One serine, set between an aspartate and a leucine at the start of a helix, distinguishes this site: in bacterial acyl carrier protein, the target here, it carries the phosphopantetheine arm that holds growing acyl chains. The binder was a nanobody of 120 residues, and both chains are numbered sequentially, not by an antibody scheme. Every structure and binding outcome described here was computed, not measured.

Target sequence: MTREEIYERVNDVFRDVFDDDSITVTDETTAEDIEGWDSLEHVSLMMAIGTEFGIKIPLNKVNSMQNVGEMVDFIAETC

Starting nanobody: QVQLQESGGGLVQAGGSLRLSCAASGSILSDAIMGWYRQAPGKQRELVAAILSARRLNYANSVKGRFTISRDNAANTVYLQMNSLKPEDTAVYYCNVIRRDSDGKLSEYWGQGTQVTVSS

Computed backbone of the complex, before any changes:
Amino acid sequence: MTREEIYERVNDVFRDVFDDDSITVTDETTAEDIEGWDSLEHVSLMMAIGTEFGIKIPLNKVNSMQNVGEMVDFIAETC
Amino acid sequence: QVQLQESGGGLVQAGGSLRLSCAASGSILSDAIMGWYRQAPGKQRELVAAILSARRLNYANSVKGRFTISRDNAANTVYLQMNSLKPEDTAVYYCNVIRRDSDGKLSEYWGQGTQVTVSS
């Protein structure tokens, strides 16, 4: 799976979770860039990502990710 | 503190249906993440279905179209309707709640589990 293909699916999940079709994320995107992305919504987002890619994201990864680039790196390494 | 009690498990033939219930004691906020996980012998616990913090429904691909999660806020209960059951669905099913406590921190709660056995 290419990084471009991963980003296509990640963007769909973000747009769905935050109910905002205008969201397009990049490696540098953080919780500060998206309104409503608090700690509880972060858990919801990670669960939705895990389901989308058919992977389990370990809690330590959920807690340590600082930007979307790290999330995409983990997906690329795991899928 | 929240305590969770699952019920509704049992033995059912393939193609049959079961409805699991998870009664919660204590306060559950409307934004809580509530869900069902399952664990078959010798396997890791896996997500089955969840109601996410924005009321979004999230299903494992293996159960989409067959299982439905719902909640009844008046009864403080979450349900899993399981239709078209397969032997592969055999597992202990656990209720899970993640919520924000009064101190603002997230807490995770689990039930004791209910056995579902699907015979061929």

In the starting model, the nanobody's CDR1 and CDR2 lay against the target helix bearing Leu40, Val43, Ser44 and Met47, while CDR3 reached the target's Asp38 and Ser39. Each variant was made from, and compared with, the best design so far, called the parent sequence.

With the parent sequence as the baseline, Ser53Pro in CDR2 lowered predicted affinity. The serine had hydrogen-bonded to the target's Glu41 and Ser44, using its backbone as well for the latter. Proline, which has neither a hydroxyl nor a backbone NH, only packed against target Leu40 and Ser44. In these surroundings, that packing apparently did not repay the lost bonds.

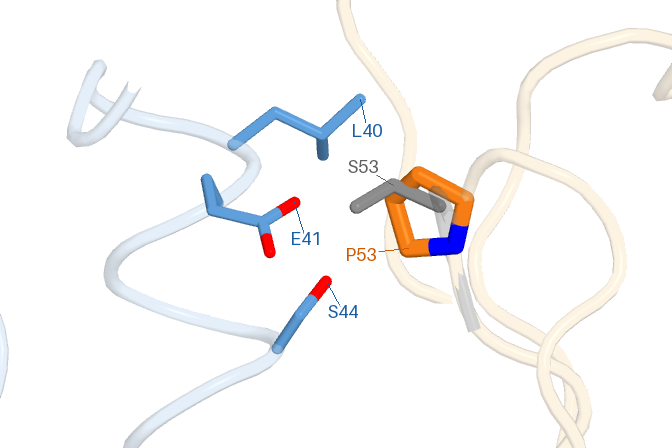
Ser53Pro beside target Leu40, Glu41 and Ser44, with the old side chain gray, the new one orange and target residues blue. The close-ups each come from a single predicted structure, whose polar contacts are dashed; some don't hold up in repeat predictions, and the text doesn't count them.

Arg100Tyr with Leu106Ile, both in CDR3, was predicted to bind far more weakly than the parent sequence. Arg100 had formed a salt bridge with target Asp38 and a hydrogen bond with Ser39, while Leu106 rested on target Ser39 and Leu40. Tyrosine cannot supply that charge, but the variant could not be placed reliably, and neither replacement could be blamed alone.

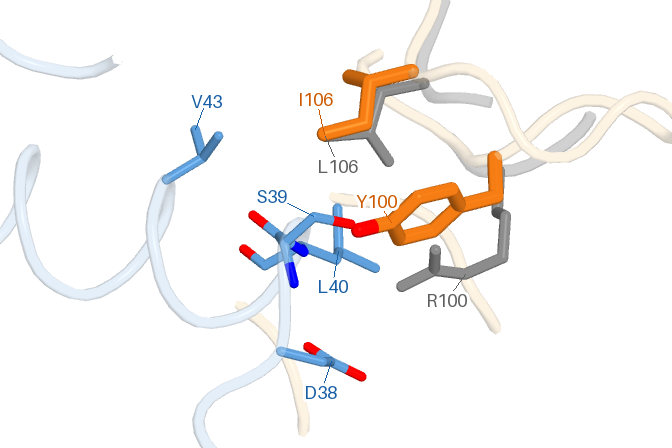
Arg100Tyr and Leu106Ile laid onto the parent's pose, near target Asp38, Ser39, Leu40 and Val43.

The Leu106Tyr variant was predicted to bind less avidly than the parent sequence. The larger side chain hydrogen-bonded to the target backbone at Ser39 and Leu40 and reached target Val43 and Leu59, while its own backbone bonded to target Asn63. New salt bridges appeared elsewhere, but binder Ser53 lost its bond to target Glu41 and its backbone bond to Ser44. Accommodating the ring may have disturbed CDR2, a reminder that new contacts can cost old ones.

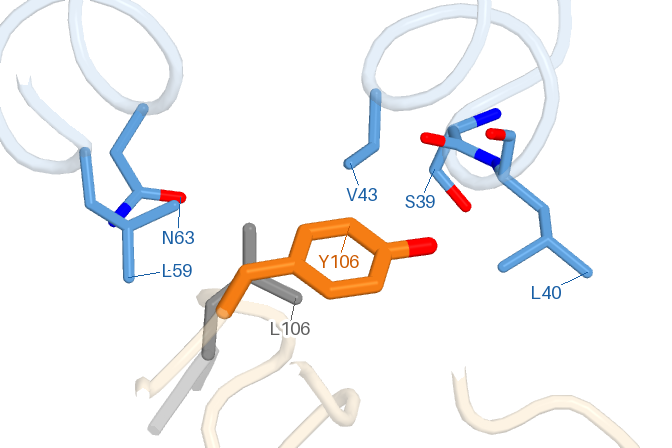
Leu106Tyr near target Ser39, Leu40, Val43, Leu59 and Asn63, with the parent laid onto the new pose.

Introduced together, Arg56His in CDR2 and Leu106Tyr compromised the computed affinity. Arg56 had lain against target Asp16 and Val17, forming a salt bridge with the aspartate, whereas histidine hydrogen-bonded to target Glu41. Tyr106 repeated its earlier contacts, but the nanobody shifted and its Leu52 left target Ser44 and Met47 for Leu40.

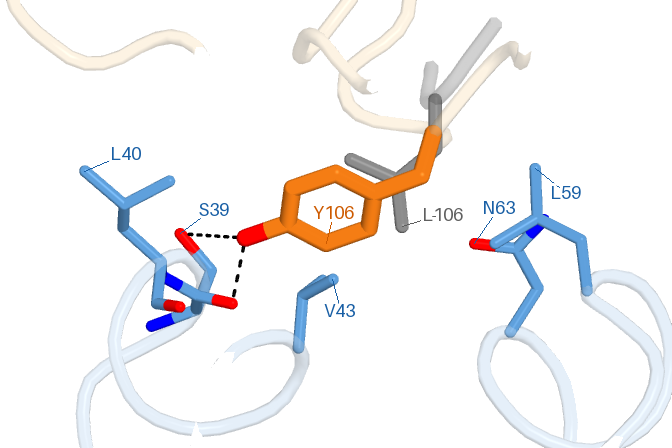
Leu106Tyr in the Arg56His variant, near target Ser39, Leu40, Val43, Leu59 and Asn63, with the parent laid onto the new pose.

Against the same baseline, Asp31His in CDR1, Arg56Ser and Ile98Glu in CDR3 sharply lowered predicted affinity. In the parent, Asp31 had touched target Leu40, Arg56 had paired with target Asp16, and Ile98 had grazed target Leu40 and Val43. No dependable binding geometry emerged, so the responsible replacement remained unknown.

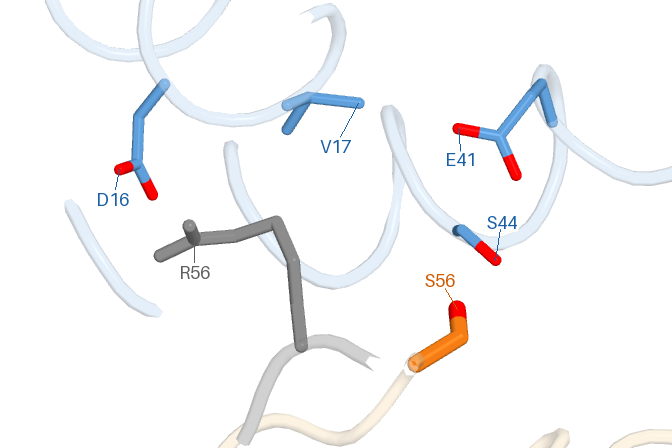
Arg56Ser with target Asp16, Val17, Glu41 and Ser44.

Asp31Tyr, combined with Ala54Val and Asn58Gln in CDR2, was also much weaker in the prediction. Ala54 had only brushed target Glu41, while Asn58 had hydrogen-bonded to target Thr51 and the backbone of Met47. All three side chains grew, which may have crowded the interface, but the modelled complex was too uncertain to tell.

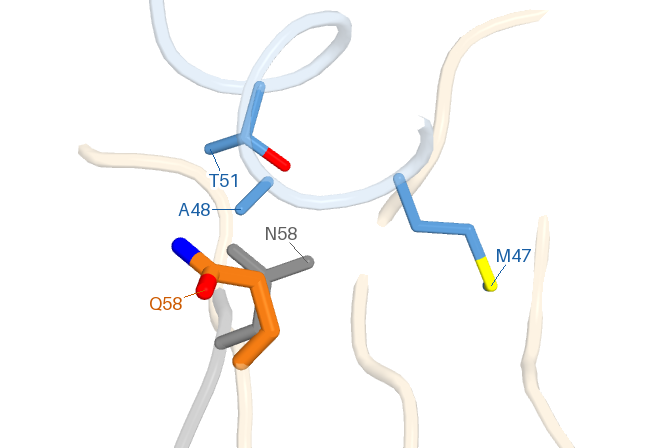
Asn58Gln with target Met47, Ala48 and Thr51.

The variant carrying Ala54Ser, Arg56Met and Leu106Tyr was expected to bind less avidly than the parent sequence. Neither Ser54 nor Met56 held steadily to the target, so the salt bridge to target Asp16 went without compensation. Tyr106 again reached target Val43 and Leu59, and the nanobody shifted, drawing its Leu52 off target Ser44 and Met47. Each variant with this tyrosine had given up CDR2 contacts.

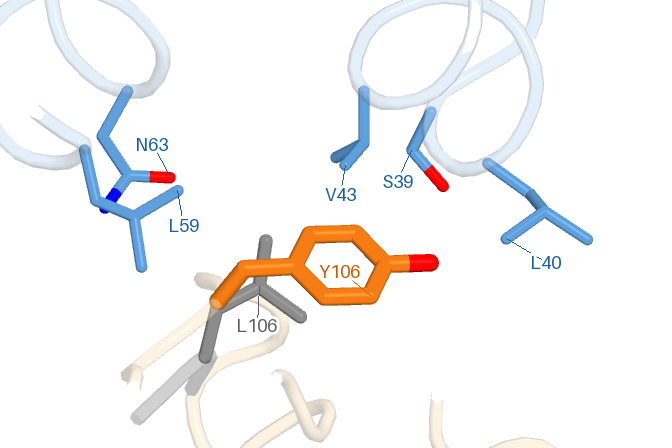
Leu106Tyr in the variant with Ala54Ser and Arg56Met, near target Ser39, Leu40, Val43, Leu59 and Asn63, with the parent laid onto the new pose.

Introduced alone, Asn58Met reduced the modelled affinity. Methionine exchanged the asparagine's hydrogen bonds for packing against target Met47, Ala48 and Thr51, a reasonable chemical match for that largely nonpolar patch. However, the salt bridge between binder Arg100 and target Asp38 disappeared, and this distant loss may have outweighed the local fit.

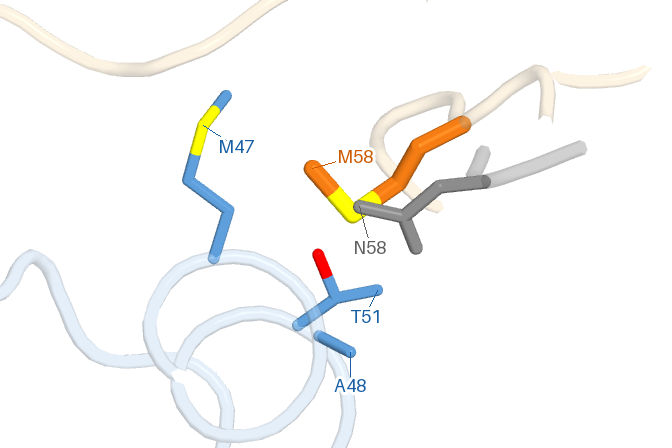
Asn58Met with target Met47, Ala48 and Thr51.

Relative to the parent sequence, Asp31Arg, Leu52Gly in CDR2 and Arg100Asn together lowered predicted affinity. Arg31 took over the salt bridge to target Asp38, while Asn100 made only glancing contact. Glycine had no side chain to cover target Ser44 and Met47, and neighbouring Ser53 lost its hydrogen bonds. Relocating the positive charge seemingly could not offset a loosened CDR2.

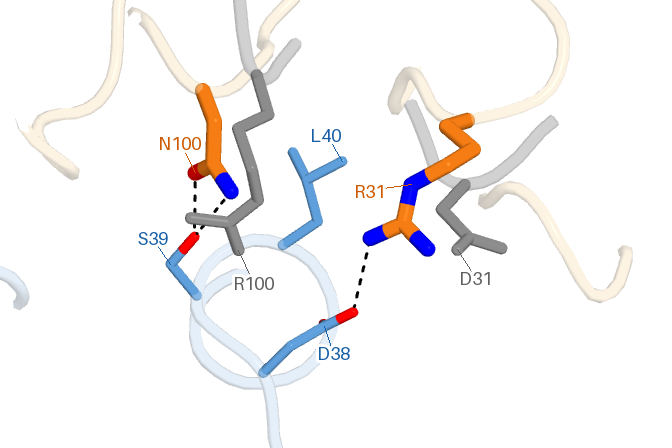
Arg100Asn and Asp31Arg near target Asp38, Ser39 and Leu40, with the parent laid onto the new pose.

Ile33Val in CDR1 with Ser53Ala came out weaker than the parent sequence in the prediction. Ile33 had spanned target Leu40, Val43, Ser44 and Met47, and the shorter valine no longer reached Ser44. Alanine kept the backbone bond to that serine but lost the hydroxyl's bonds and the contact with target Leu40. Either trimming could have contributed.

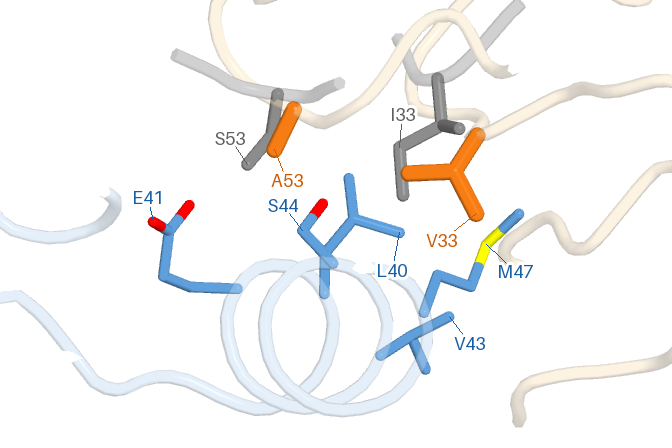
Ile33Val and Ser53Ala with target Leu40, Glu41, Val43, Ser44 and Met47.

The variant with Ala54Arg and Glu108Asp in CDR3 was predicted to bind more avidly, and it became the parent sequence. Where alanine had hardly reached target Glu41, the long, positively charged arginine formed a salt bridge with it. Binder position 108 had no stable target contact before or after. Arginine was therefore the more plausible cause, though the replacements were not tested separately.

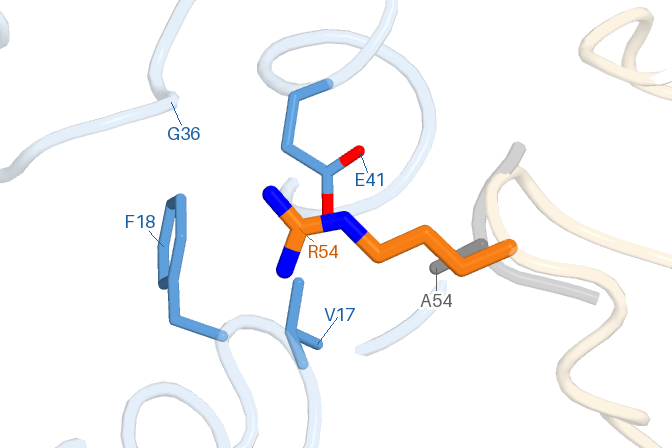
Ala54Arg with target Val17, Phe18, Gly36 and Glu41.

Introduced into this new parent, Ile33Thr and Arg100Lys severely compromised the computed affinity. Lysine preserved the salt bridge to target Asp38 and the hydrogen bond to Ser39. The smaller, polar threonine merely skimmed the helix face that isoleucine had covered, and binder Asp31 lost target Leu40. The contacts thus pointed to position 33, without proving lysine harmless.

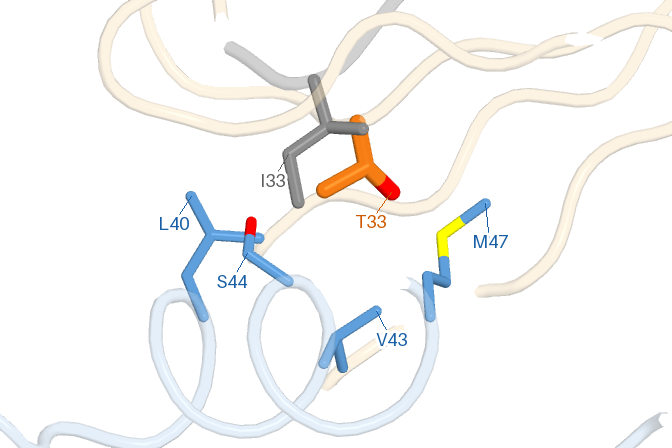
Ile33Thr with target Leu40, Val43, Ser44 and Met47.

With the parent sequence as the baseline, Asn58Leu raised predicted affinity and was carried forward. Leucine gave up the hydrogen bond to target Thr51 and packed against Met47, Ala48 and Thr51, while binder Ser53 and Arg54 settled against target Leu40 and Glu41, respectively. Methionine had touched the same patch, so hydrophobicity alone was not the explanation. Leucine's compact, branched shape may have fitted without disturbing the Arg100 salt bridge, although the parent had also changed in between.

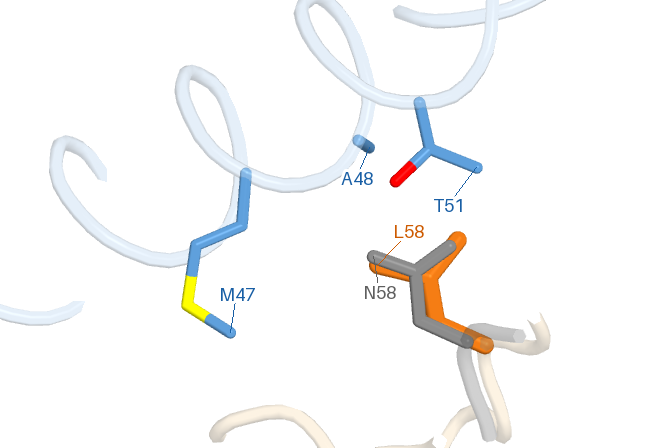
Asn58Leu with target Met47, Ala48 and Thr51.

Ile33Leu, Arg100Leu and Leu106Val together were predicted to be weaker than the parent sequence. Leu33 missed target Met47, Val106 lost target Leu40, and Leu100 touched that leucine but surrendered the polar bonds to target Asp38 and Ser39. Binder Arg54 gained a bond to the backbone of target Val17, apparently too little to offset these losses and thinner packing elsewhere.

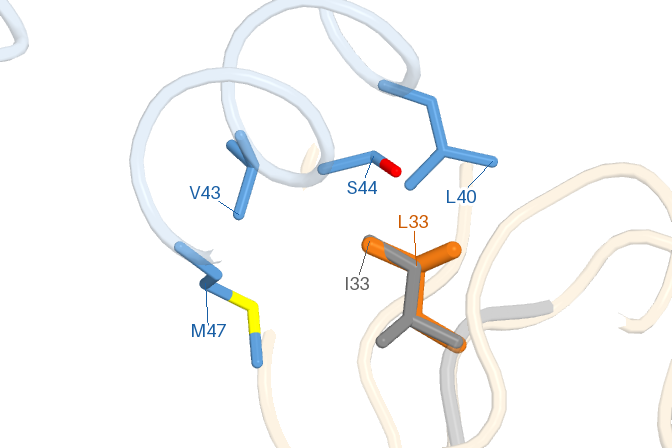
Ile33Leu with target Leu40, Val43, Ser44 and Met47.

The Arg56Phe variant was expected to bind more avidly and became the parent sequence. Arginine had by then formed salt bridges with target Asp16 and Asp19 and a hydrogen bond to the Asp16 backbone. Phenylalanine simply lay against Asp16, while binder Arg54 gained packing on target Phe18. The contacts did not fully explain the gain. Exposed salt bridges often contribute little, and the ring may have helped seat Arg54.

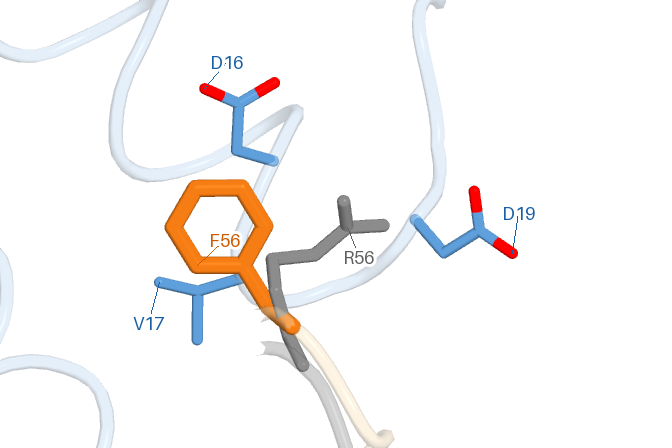
Arg56Phe with target Asp16, Val17 and Asp19.

Introduced alone, Arg54His greatly diminished the modelled affinity. Arginine had packed against target Phe18 and Glu41 and paired with the glutamate's charge. Histidine, shorter and mostly neutral, managed only a hydrogen bond to Glu41. This single replacement suggested that reach and positive charge mattered here.

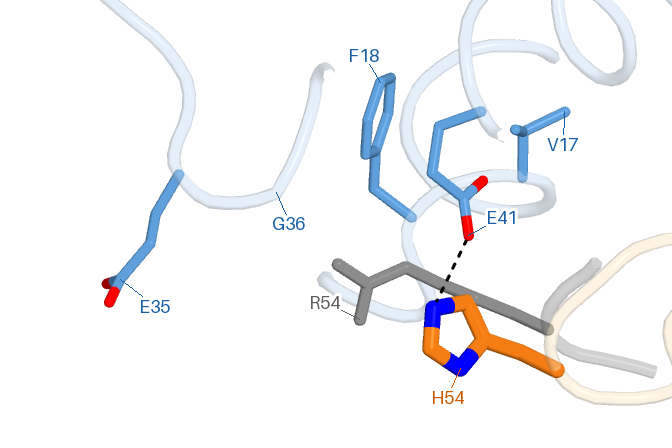
Arg54His with target Val17, Phe18, Glu35, Gly36 and Glu41.

Compared with the parent sequence, Met34Asn in CDR1, Ser53Pro and Ile98Glu raised predicted affinity and were kept. Position 34 had no lasting target contact in either form. Proline traded the serine's hydrogen bonds for packing on target Glu41 and stayed against Leu40, which binder Glu98 and Arg100 now also pressed against. Binder Asp31, Leu52 and Arg54 each lost some packing. Proline and glutamate had both appeared in weaker variants, so their effects probably depended on context. With Arg54 engaging target Glu41, the serine may have become dispensable, but no single replacement could be credited.

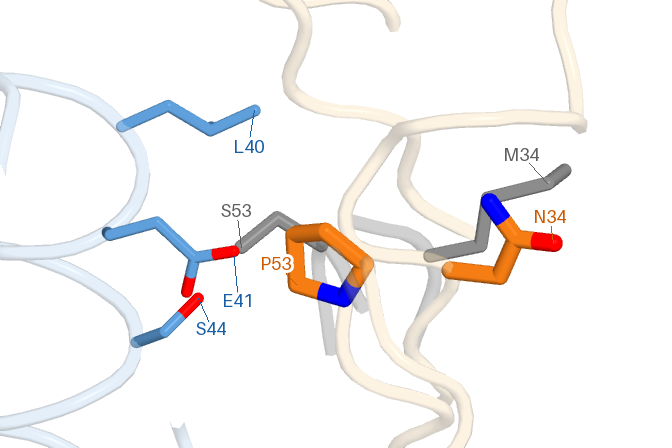
Ser53Pro and Met34Asn with target Leu40, Glu41 and Ser44.

This variant was the best design overall, with a confidently modelled interface and far stronger predicted binding than the starting nanobody. It carried Met34Asn, Ser53Pro, Ala54Arg, Arg56Phe, Asn58Leu, Ile98Glu and Glu108Asp.

Final nanobody: QVQLQESGGGLVQAGGSLRLSCAASGSILSDAINGWYRQAPGKQRELVAAILPRRFLLYANSVKGRFTISRDNAANTVYLQMNSLKPEDTAVYYCNVERRDSDGKLSDYWGQGTQVTVSS

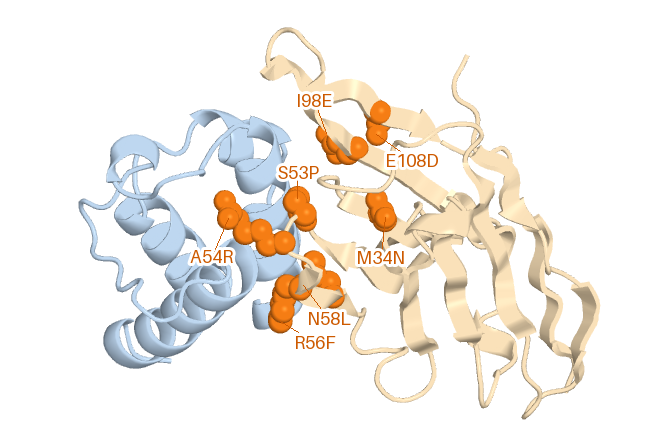
The final complex, with the target pale blue, the nanobody pale orange and side chains that differ from the start as orange spheres.

Overall, the predictions favored close nonpolar coverage of the target helix from Leu40 to Ala48. Binder Ile33 spanned its centre, Leu47 and Leu52 lay against target Met47 and Ser44, respectively, Leu58 covered target Met47 and Ala48, and Leu106 rested on target Ser39 and Leu40. Beside this surface, they favored long, positive side chains at binder positions 54 and 100, with arginines pairing with target Glu41 and Asp38, respectively. Position 56 did better with phenylalanine than arginine despite its acidic neighbours. Position 53 favored a hydrogen-bonding serine in the starting design, and accepted proline in a later combination that included Arg54 and Glu98.

The predictions disfavored histidine at binder position 54, tyrosine at 106 and, in the starting design, methionine at 58. From combined replacements, and so less certainly, they also argued against changing Ile33, stripping the side chain from Leu52 or removing the charge at position 100. New contacts tended to help when the nanobody kept both its packing on the helix and its salt bridges to the acidic residues beside it.